Mutating a minibinder against a Pseudomonas glycosyl transferase

The target is a family 51 glycosyl transferase domain-containing protein from Pseudomonas, possibly shown here as a single domain: MKSKVVAFFSSVRLRFEKVVSLYYDLLGRVEMVVIKIREVDSEIGCSRVLPSLIVQKMLVVAEDKRFWSHPGFDILAILRSIAFTAAGRSQGGSTVIQQLVRIITGRYERTIRRKVEEIFVAYHVSKALDRSIFLRVYLSMAYYGTGMEGFDKFIDKKMLFHIGDLDLATMAVARLKYPEPSRVSERRFDQIRRREAYLVLRFNAFKNKEV

The starting design is a helical minibinder of 71 residues: MSKKIEKMYKFIMKYLEKQGGEAKFFIKELKKAKKKDDEEELKDIIEEVMDDFFEDDEFIIDFIFEVELGV

Predicted starting complex, target first:
């Protein structure tokens, strides 16, 4: 009798303690992510190249079209991702802010818990900082391919010192979707070239529309 | 070529042919990949279309019923 009652109340108390502990762990992650974003942002324009507004605009059009209006996560993008899961799509539906959180925390587990935790962190991070900071910091930290961790390394490795802003934007943003490995297979080459061609068309169509 | 990819191709082409404009780019790319019988390229292009072009919730529902469930 007493051992059963003690075990039951101990189990309930332990579950509550786990929930409280998770909540404080997530708040700690929010703080860590905000601090890291401010640190990287302070380096932009100094030791890090400032991605032009054209690169930032193309990122939004290509990867997070509702960036300026969502609260750090995009419910419509998440619903689309769920609908296409059986088609073999793995990580669709995440926002720029969610991707930035993932880069900073280093948490890439393919679990529902990890995704929910990332959304929680992205929501709070989105409220803590000015929206424009996320675009330039994301571009500064993102993976463009082997040896191209960040916009500076991308520019250096591709030797893009005298390229026009639109061409630079298409090359950079295409490689966010299709990172360029050291040895580019025919398939990866086709993916990148097709993406670059489409981004030019999409950006020109967007430029001709009222925002 | 798998039956699922063939269903996806037919479904996507039907939608793209109604859209005009930017859809012509993807119609050309899909037809080229189909002619080559390149299943990996077809899948890649279809995923790109779904990511970038379709925002219609009705499309998502129709896709699930026609392609995934075979209804």
């Amino acid at each position: 009798m007493k051992s059963k009652v003690v075990a039951f109340f101990s189990s309930v108390r332990l579950r509550f303690e786990k929930v409280v502990s998770l909540y404080y762990d997530l708040l700690g992650r929010v703080e860590m992510v905000v601090i890291k974003i401010r640190e990287v942002d302070s380096e932009i324009g100094c030791s890090r190249v400032l991605p032009s507004l054209i690169v930032q605009k193309m990122l939004v059009v290509a990867e997070d079209k509702r960036f300026w209006s969502h609260p750090g996560f995009d419910i419509l993008a998440i619903l689309r991702s769920i609908a296409f899961t059986a088609a073999g799509r793995s990580q669709g539906g995440s926002t720029v802010i969610q991707q930035l959180v993932r880069i900073i925390t280093g948490r890439y587990e393919r679990t529902i818990r990890r995704k929910v935790e990332e959304i929680f962190v992205a929501y709070h991070v989105s409220k803590a900082l000015d929206r424009s900071i996320f675009l330039r910091v994301y571009l500064s930290m993102a993976y463009y391919g082997t040896g191209m961790e960040g916009f500076d390394k991308f520019i250096d490795k591709k030797m893009l010192f005298h390229i026009g802003d639109l061409d630079l934007a298409t090359m950079a943003v295409a490689r966010l979707k299709y990172p360029e490995p050291s040895r580019v297979s025919e398939r990866r080459f086709d993916q990148i070239r097709r993406r670059e061609a489409y981004l030019v068309l999409r950006f020109n169509a967007f430029k001709n529309k009222e925002v | 070529m798998s039956k699922k990819i063939e269903k996806m191709y037919k479904f996507i082409m039907k939608y793209l042919e109604k859209q005009g404009g930017e859809a012509k780019f993807f119609i050309k790319e899909l037809k080229k990949a189909k002619k080559k019988d390149d299943e990996e390229e077809l899948k890649d292009i279809i995923e790109e279309v779904m990511d970038d072009f379709f925002e219609d919730d009705e499309f998502i529902i129709d896709f699930i019923f026609e392609v995934e469930l075979g209804v």

The site includes a target helix bearing R187, D190, Q191, R194, R195, A197, Y198, L201, R202 and A205, a separate stretch from R80 through F84 to R89, and the nearby K177 and Y178. The binder meets it mainly with its second, third and fourth helices. All structures and outcomes here are computed, and none comes from a binding experiment. Each variant mutates the reference, meaning the best binder so far, and is compared with it. The starting design is the first reference.

What happens with K4L and E22A together? Computed binding goes down sharply. In the reference, K4 on the binder's first helix hydrogen bonds to the backbone of target A86, while E22 on the second hydrogen bonds to target Y198 and lies against A205. Neither new side chain can make such bonds. The variant cannot be placed reliably on the target, so its contacts are unknown, and the loss cannot be assigned to either mutation.

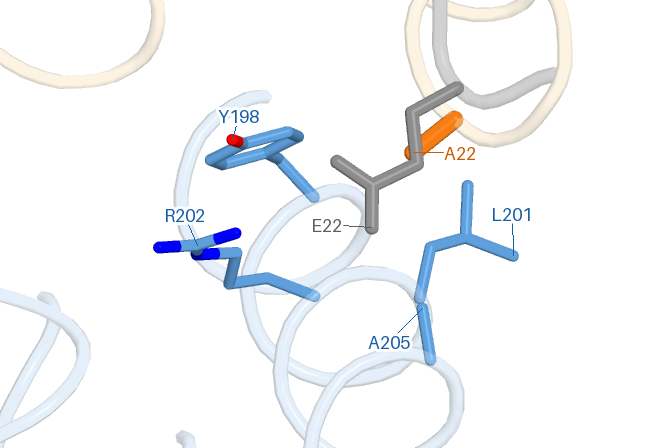
E22A is shown near target Y198, L201, R202 and A205, with the old side chain in gray, the new one in orange and the target's residues in blue. Here and below, any dashes link polar atoms that lie close in one sampled model; the text follows the consensus of the predictions, so the two can differ.

How does K4R fare? It is predicted to be harmless, with no real gain, and the reference stays. Arginine hydrogen bonds to the backbone of target A87, next door to the A86 that lysine uses. Both side chains are long, positive hydrogen bond donors, which probably makes them interchangeable beside this loop.

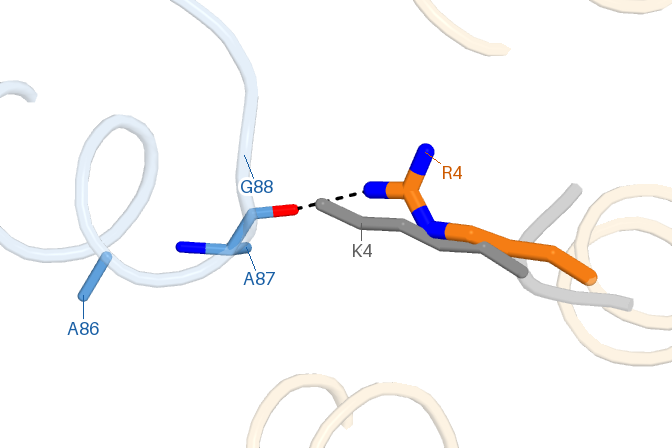
K4R is shown with target A86, A87 and G88.

What about E48S with E68P? The variant ranks about level and is not kept. On the binder's third helix, E48 gives up a salt bridge with target R194, and the serine hydrogen bonds to target Y178. On the fourth, E68 only grazes target A86 and A87, and proline makes no lasting contact. Binder E29 picks up a salt bridge with R194 and binder E22 settles against target Y198, so rearranged contacts may offset the loss.

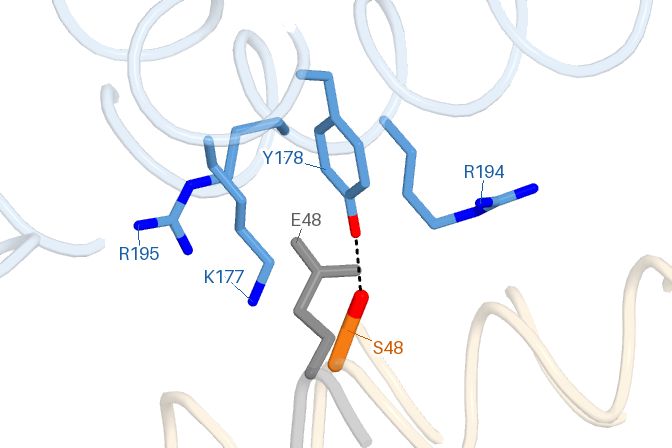
E48S is shown with target K177, Y178, R194 and R195.

What comes of pairing K4I with D51W? Predicted affinity decreases. Isoleucine merely brushes target A86, without lysine's hydrogen bond. On the third helix, binder D51 loses its salt bridges with target R89 and K177, and the tryptophan rests against target F84, G92 and G93. Binder D44 and E47 form salt bridges with R89, but binder F63 leaves F84 and binder E22 loses its bond to target Y198. This pairing alone cannot show which mutation is costly.

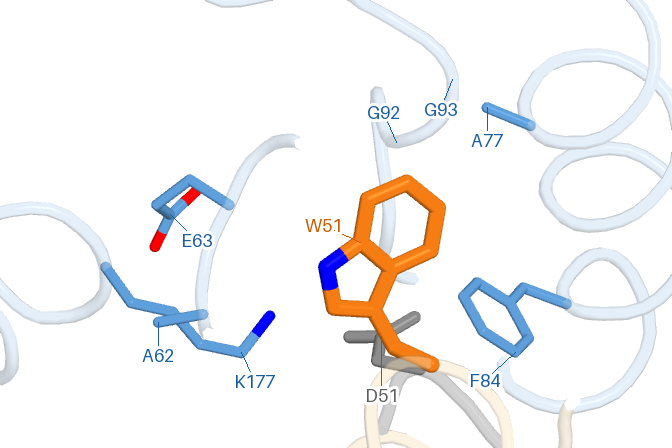
D51W is shown with target residues including F84, G92, G93 and K177.

And K4I by itself? It also ranks lower than the starting design. The isoleucine has no stable contact with the target, and the hydrogen bond to the backbone of target A86 is gone. Since arginine is tolerated, this pose seems to favor a long donor at position 4. K4I could also account for the previous decline, leaving the effect of D51W unsettled.

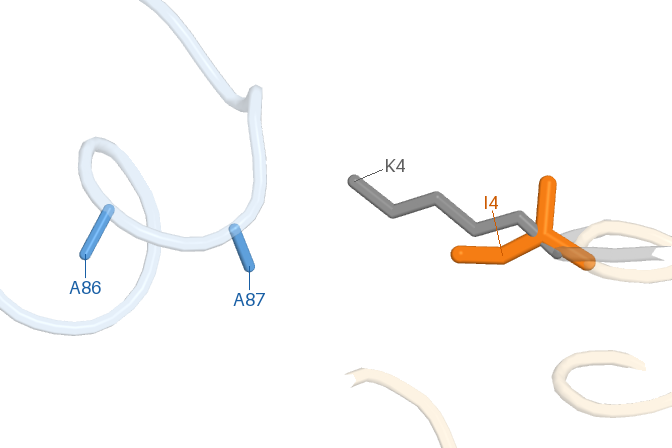
K4I is shown with target A86 and A87.

What does D52F do? Computed binding goes up, and this variant becomes the reference. D52, on the binder's third helix, has a salt bridge with target R195, touches Y198 and hydrogen bonds to R202 through backbone. Phenylalanine instead lies against target L201, R202 and A205. Leucine, alanine and the carbon stem of arginine offer a largely nonpolar surface, which plausibly suits a ring better than a carboxylate.

The pose shifts too, so the benefit may extend beyond the ring. Binder K36 and D38 gain salt bridges with target D190 and R187, respectively, and binder E41 moves away from the like charge of D190. Binder E22 loses its hydrogen bond to target Y198, and binder F25 parts from target R194.

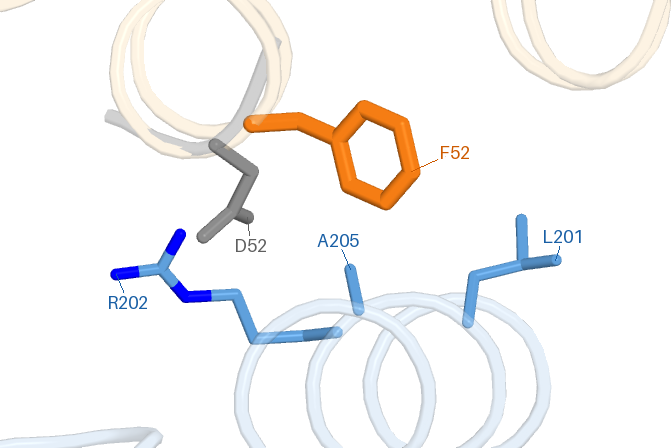
D52F is shown with target L201, R202 and A205, the old binder laid onto the new pose.

How do E41L and E68D perform on this reference? The pair is predicted to be harmful. E41, on the binder's third helix, hydrogen bonds to target Q191 and forms a salt bridge with R194, whereas leucine can only lean on R194. The salt bridge from binder K36 to target D190 also disappears. Position 68 makes only glancing contact with either acid, so E41L is the likelier cause, though it is not tested alone.

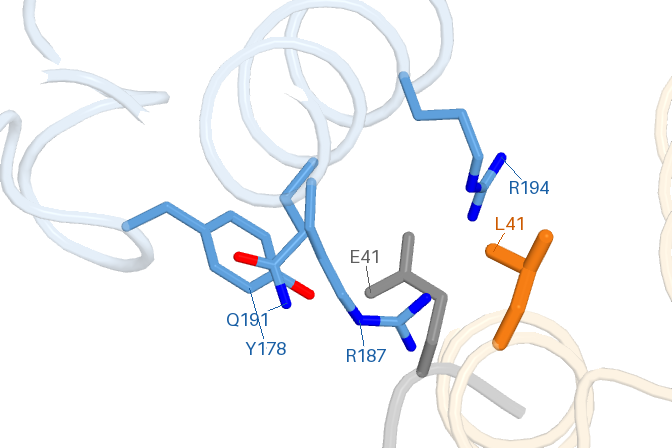
E41L is shown with target Y178, R187, Q191 and R194.

What follows from D38S with E48R? The variant ranks far lower and has no dependable modelled pose. In the reference, D38 in a binder loop pairs with target R187, while binder E48 now forms salt bridges with target R194 and R195 and touches Y198. Serine removes one negative charge and arginine reverses the other. Repulsion from the target's arginines is a reasonable explanation, but the mutations' shares are unknown.

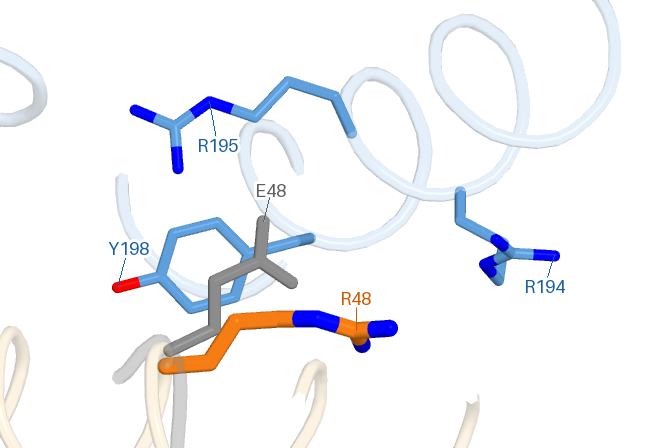
E48R is shown with target R194, R195 and Y198.

What is the effect of E48Q? Predicted affinity decreases steeply. Glutamine has nearly the shape of glutamate and still lies against target Y198, but the salt bridges with target R194 and R195 vanish. A new one from binder E29 to R194 does not make up for them. Charge therefore seems to be what matters. E48S may have been tolerated earlier because binder D52 was then available to pair with R195, a role E48 fills after D52F.

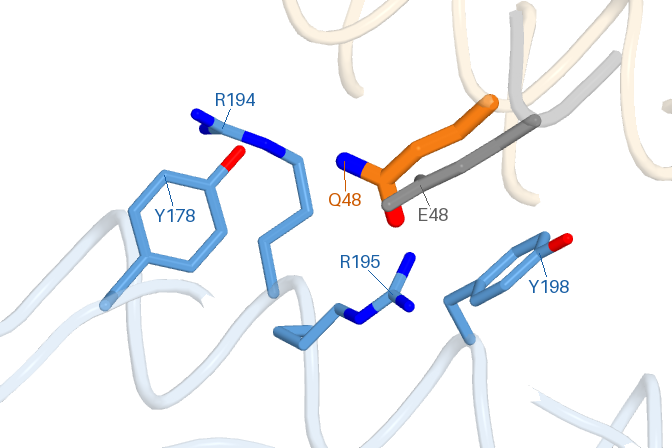
E48Q is shown with target Y178, R194, R195 and Y198.

Does E22D change anything? Computed binding holds about steady, and the reference stays. In the shifted pose, binder E22 only skims target L201, and the shorter aspartate sits more closely against it. With the hydrogen bond to target Y198 already gone, little appears to depend on this acid's length.

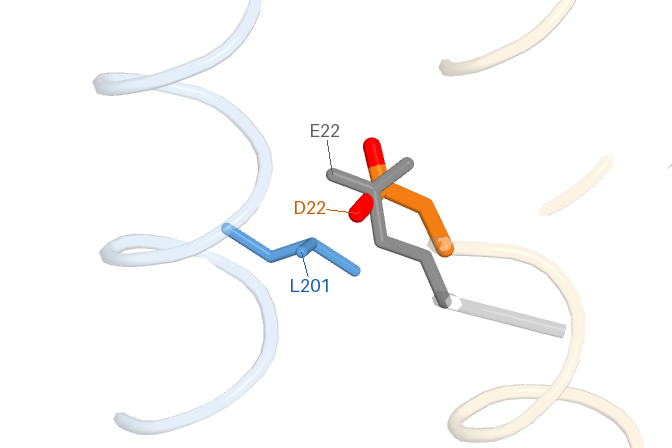
E22D is shown with target L201.

How does F25L combined with E47D turn out? It is predicted to be very damaging. F25, on the binder's second helix, covers target A197, Y198 and L201, while the smaller leucine no longer reaches A197. On the third helix, either acid at position 47 pairs with target R89. Binder K36 and D38 lose their salt bridges, and binder E41 again approaches the negative target D190. The ring may help hold the shifted pose, although the two mutations are not separated here.

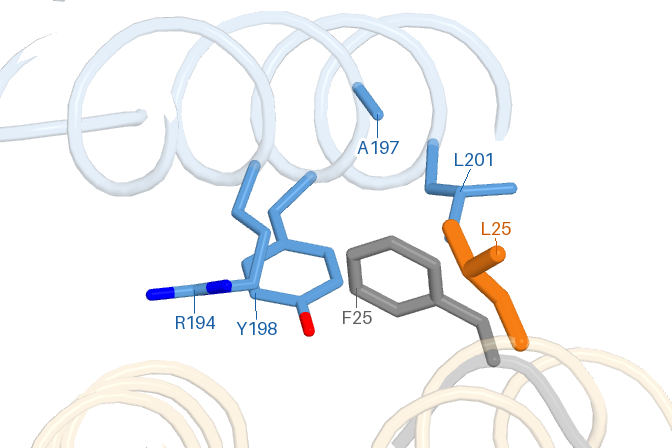
F25L is shown with target R194, A197, Y198 and L201.

What about E29A? It is predicted to be tolerated, without improving on the reference. E29, on the binder's second helix, lies against target R194 without forming a salt bridge, and alanine keeps only a faint touch. Binder E41 and E48 already pair with that arginine, which may make E29 dispensable.

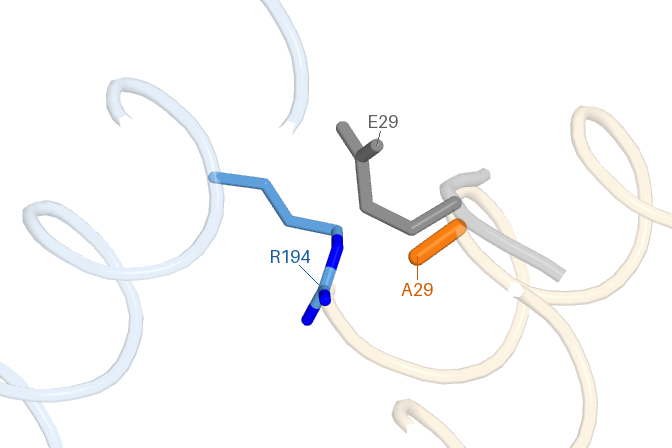
E29A is shown with target R194.

Where do E22F and E48R lead? Computed binding goes far down, and the modelled placement is too uncertain to describe new contacts. The phenylalanine replaces a residue that hardly meets target L201, while the arginine replaces the acid paired with target R194 and R195. Given the E48Q result, the charge reversal could explain the fall, so little is learned about E22F.

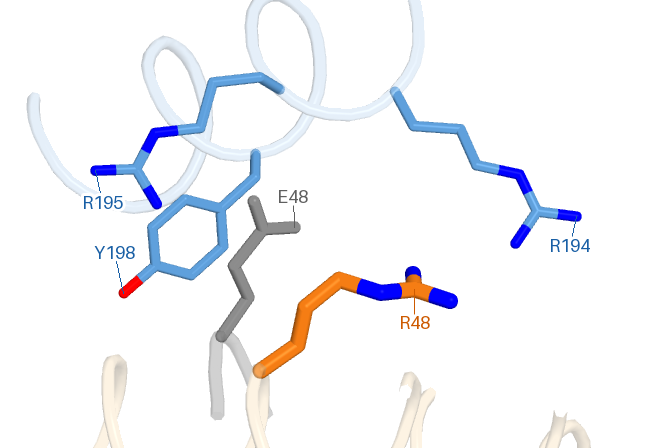
E48R is shown with target R194, R195 and Y198.

How does the binder respond to E48V with D51Y? It ranks much lower, with no trustworthy pose. Valine cannot keep the salt bridges of E48 with target R194 and R195. Binder D51, in this reference, has a salt bridge with target R80 and a backbone hydrogen bond with R202, and tyrosine lacks the charge for the former. Removing acids from such a positive site is probably costly, but the part played by D51Y is unresolved.

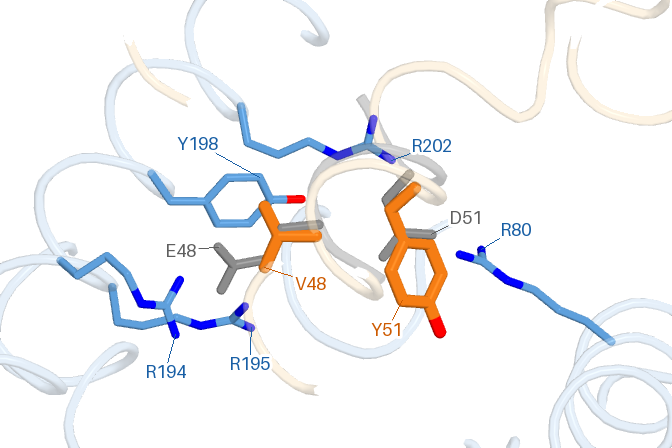
D51Y and E48V are shown with target R80, R194, R195, Y198 and R202, the variant laid onto the earlier design's pose.

What do F54G and E68W bring? Predicted affinity increases, and both mutations enter the reference. Position 54, in a binder loop, has no persistent target contact before or after. At position 68, a glutamate that just brushes target A86 becomes a tryptophan that hydrogen bonds to the backbone of target A83 and lies against A83 and F84. An indole offers both a broad nonpolar face and a donor, which would suit this patch. That suggests W68 as the source of the gain, but glycine could contribute by changing how the loop bends.

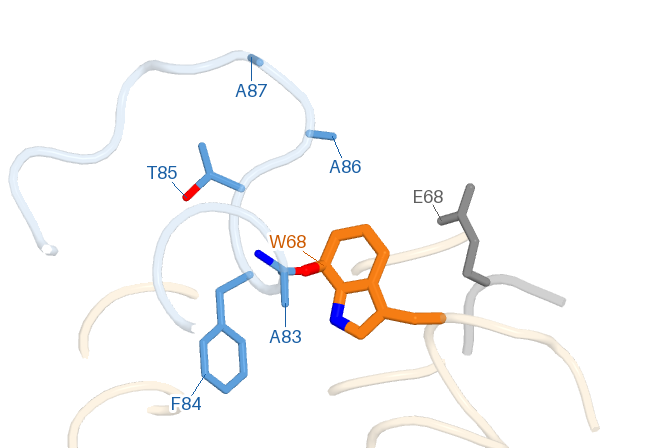
E68W is shown with target A83, F84, T85, A86 and A87.

What happens with E55D and F63Y? The variant ranks about the same and is set aside. E55, in the binder loop, loses its salt bridge with target K209, and the aspartate only grazes target K65. On the fourth helix, F63 rests on target F84, whereas tyrosine touches A83 and F84 lightly. Binder E22 and F26 gain contact with target L201, which may balance these losses.

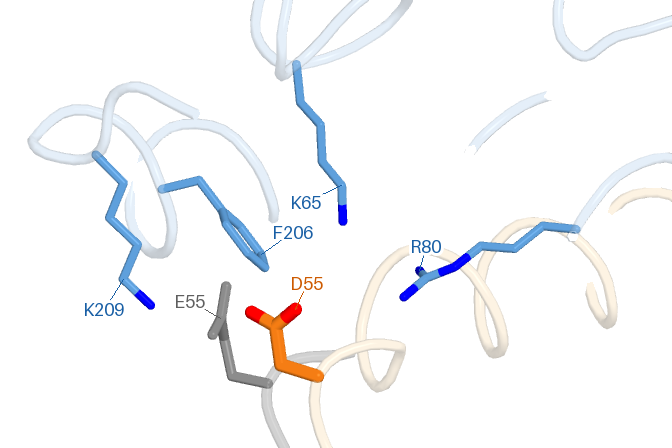
E55D is shown with target K65, R80, F206 and K209.

And E47D with E55D? Predicted affinity is essentially unchanged, so the reference stays. Binder E47, paired here with target K177, becomes an aspartate that forms salt bridges with target R80 and R89 and a backbone hydrogen bond with R80. This time binder D55 keeps the salt bridge with target K209. Several positive partners within reach may make acid length unimportant. The result also points toward F25L in the earlier decline with E47D, though the references differ.

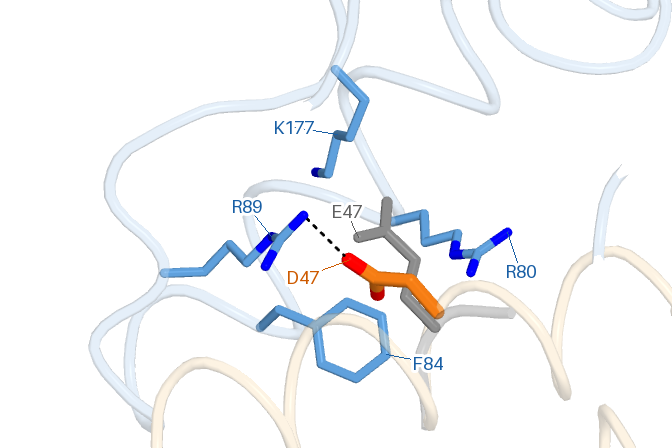
E47D is shown with target R80, F84, R89 and K177.

The best design overall carries D52F, F54G and E68W. It ranks far higher than the start and has a confidently modelled interface: MSKKIEKMYKFIMKYLEKQGGEAKFFIKELKKAKKKDDEEELKDIIEEVMDFFGEDDEFIIDFIFEVWLGV

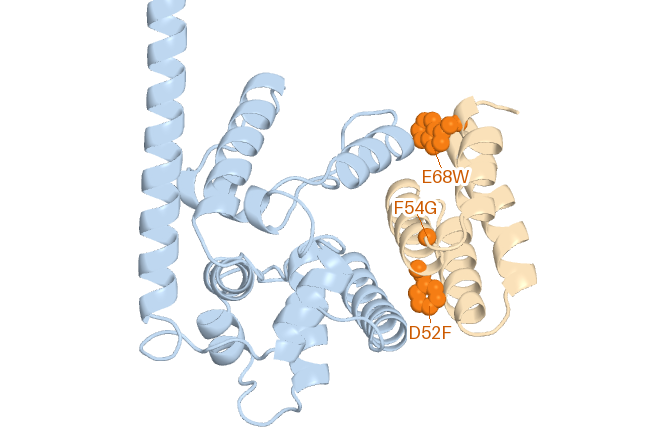
The final complex is shown with the target in pale blue, the binder in pale orange and the side chains that differ from the start as orange spheres.

What does this target want from a binder? The predictions favor acids facing its positive residues, flanked by aromatic rings on its nonpolar patches. The clearest charge requirement in the final pose is binder E48, against target R194 and R195. Less directly supported are binder E41 at target Q191 and R194, D38 at target R187, and D51 at target R80, along with the oppositely charged pairing of binder K36 with target D190.

Among the rings, binder F52 on target L201, R202 and A205 has the firmest support. The predictions also favor binder F25 across target A197, Y198 and L201, and binder W68 at target A83 and F84, though both are tested only in paired mutations. Binder positions 22, 47 and 55 accept either acid, and position 29 accepts alanine.

The main thing to avoid is neutralizing or reversing the charge at binder position 48 once F52 is present. Leucine at 25 or 41 is suspect, and in the starting pose the predictions favor lysine or arginine over isoleucine at position 4.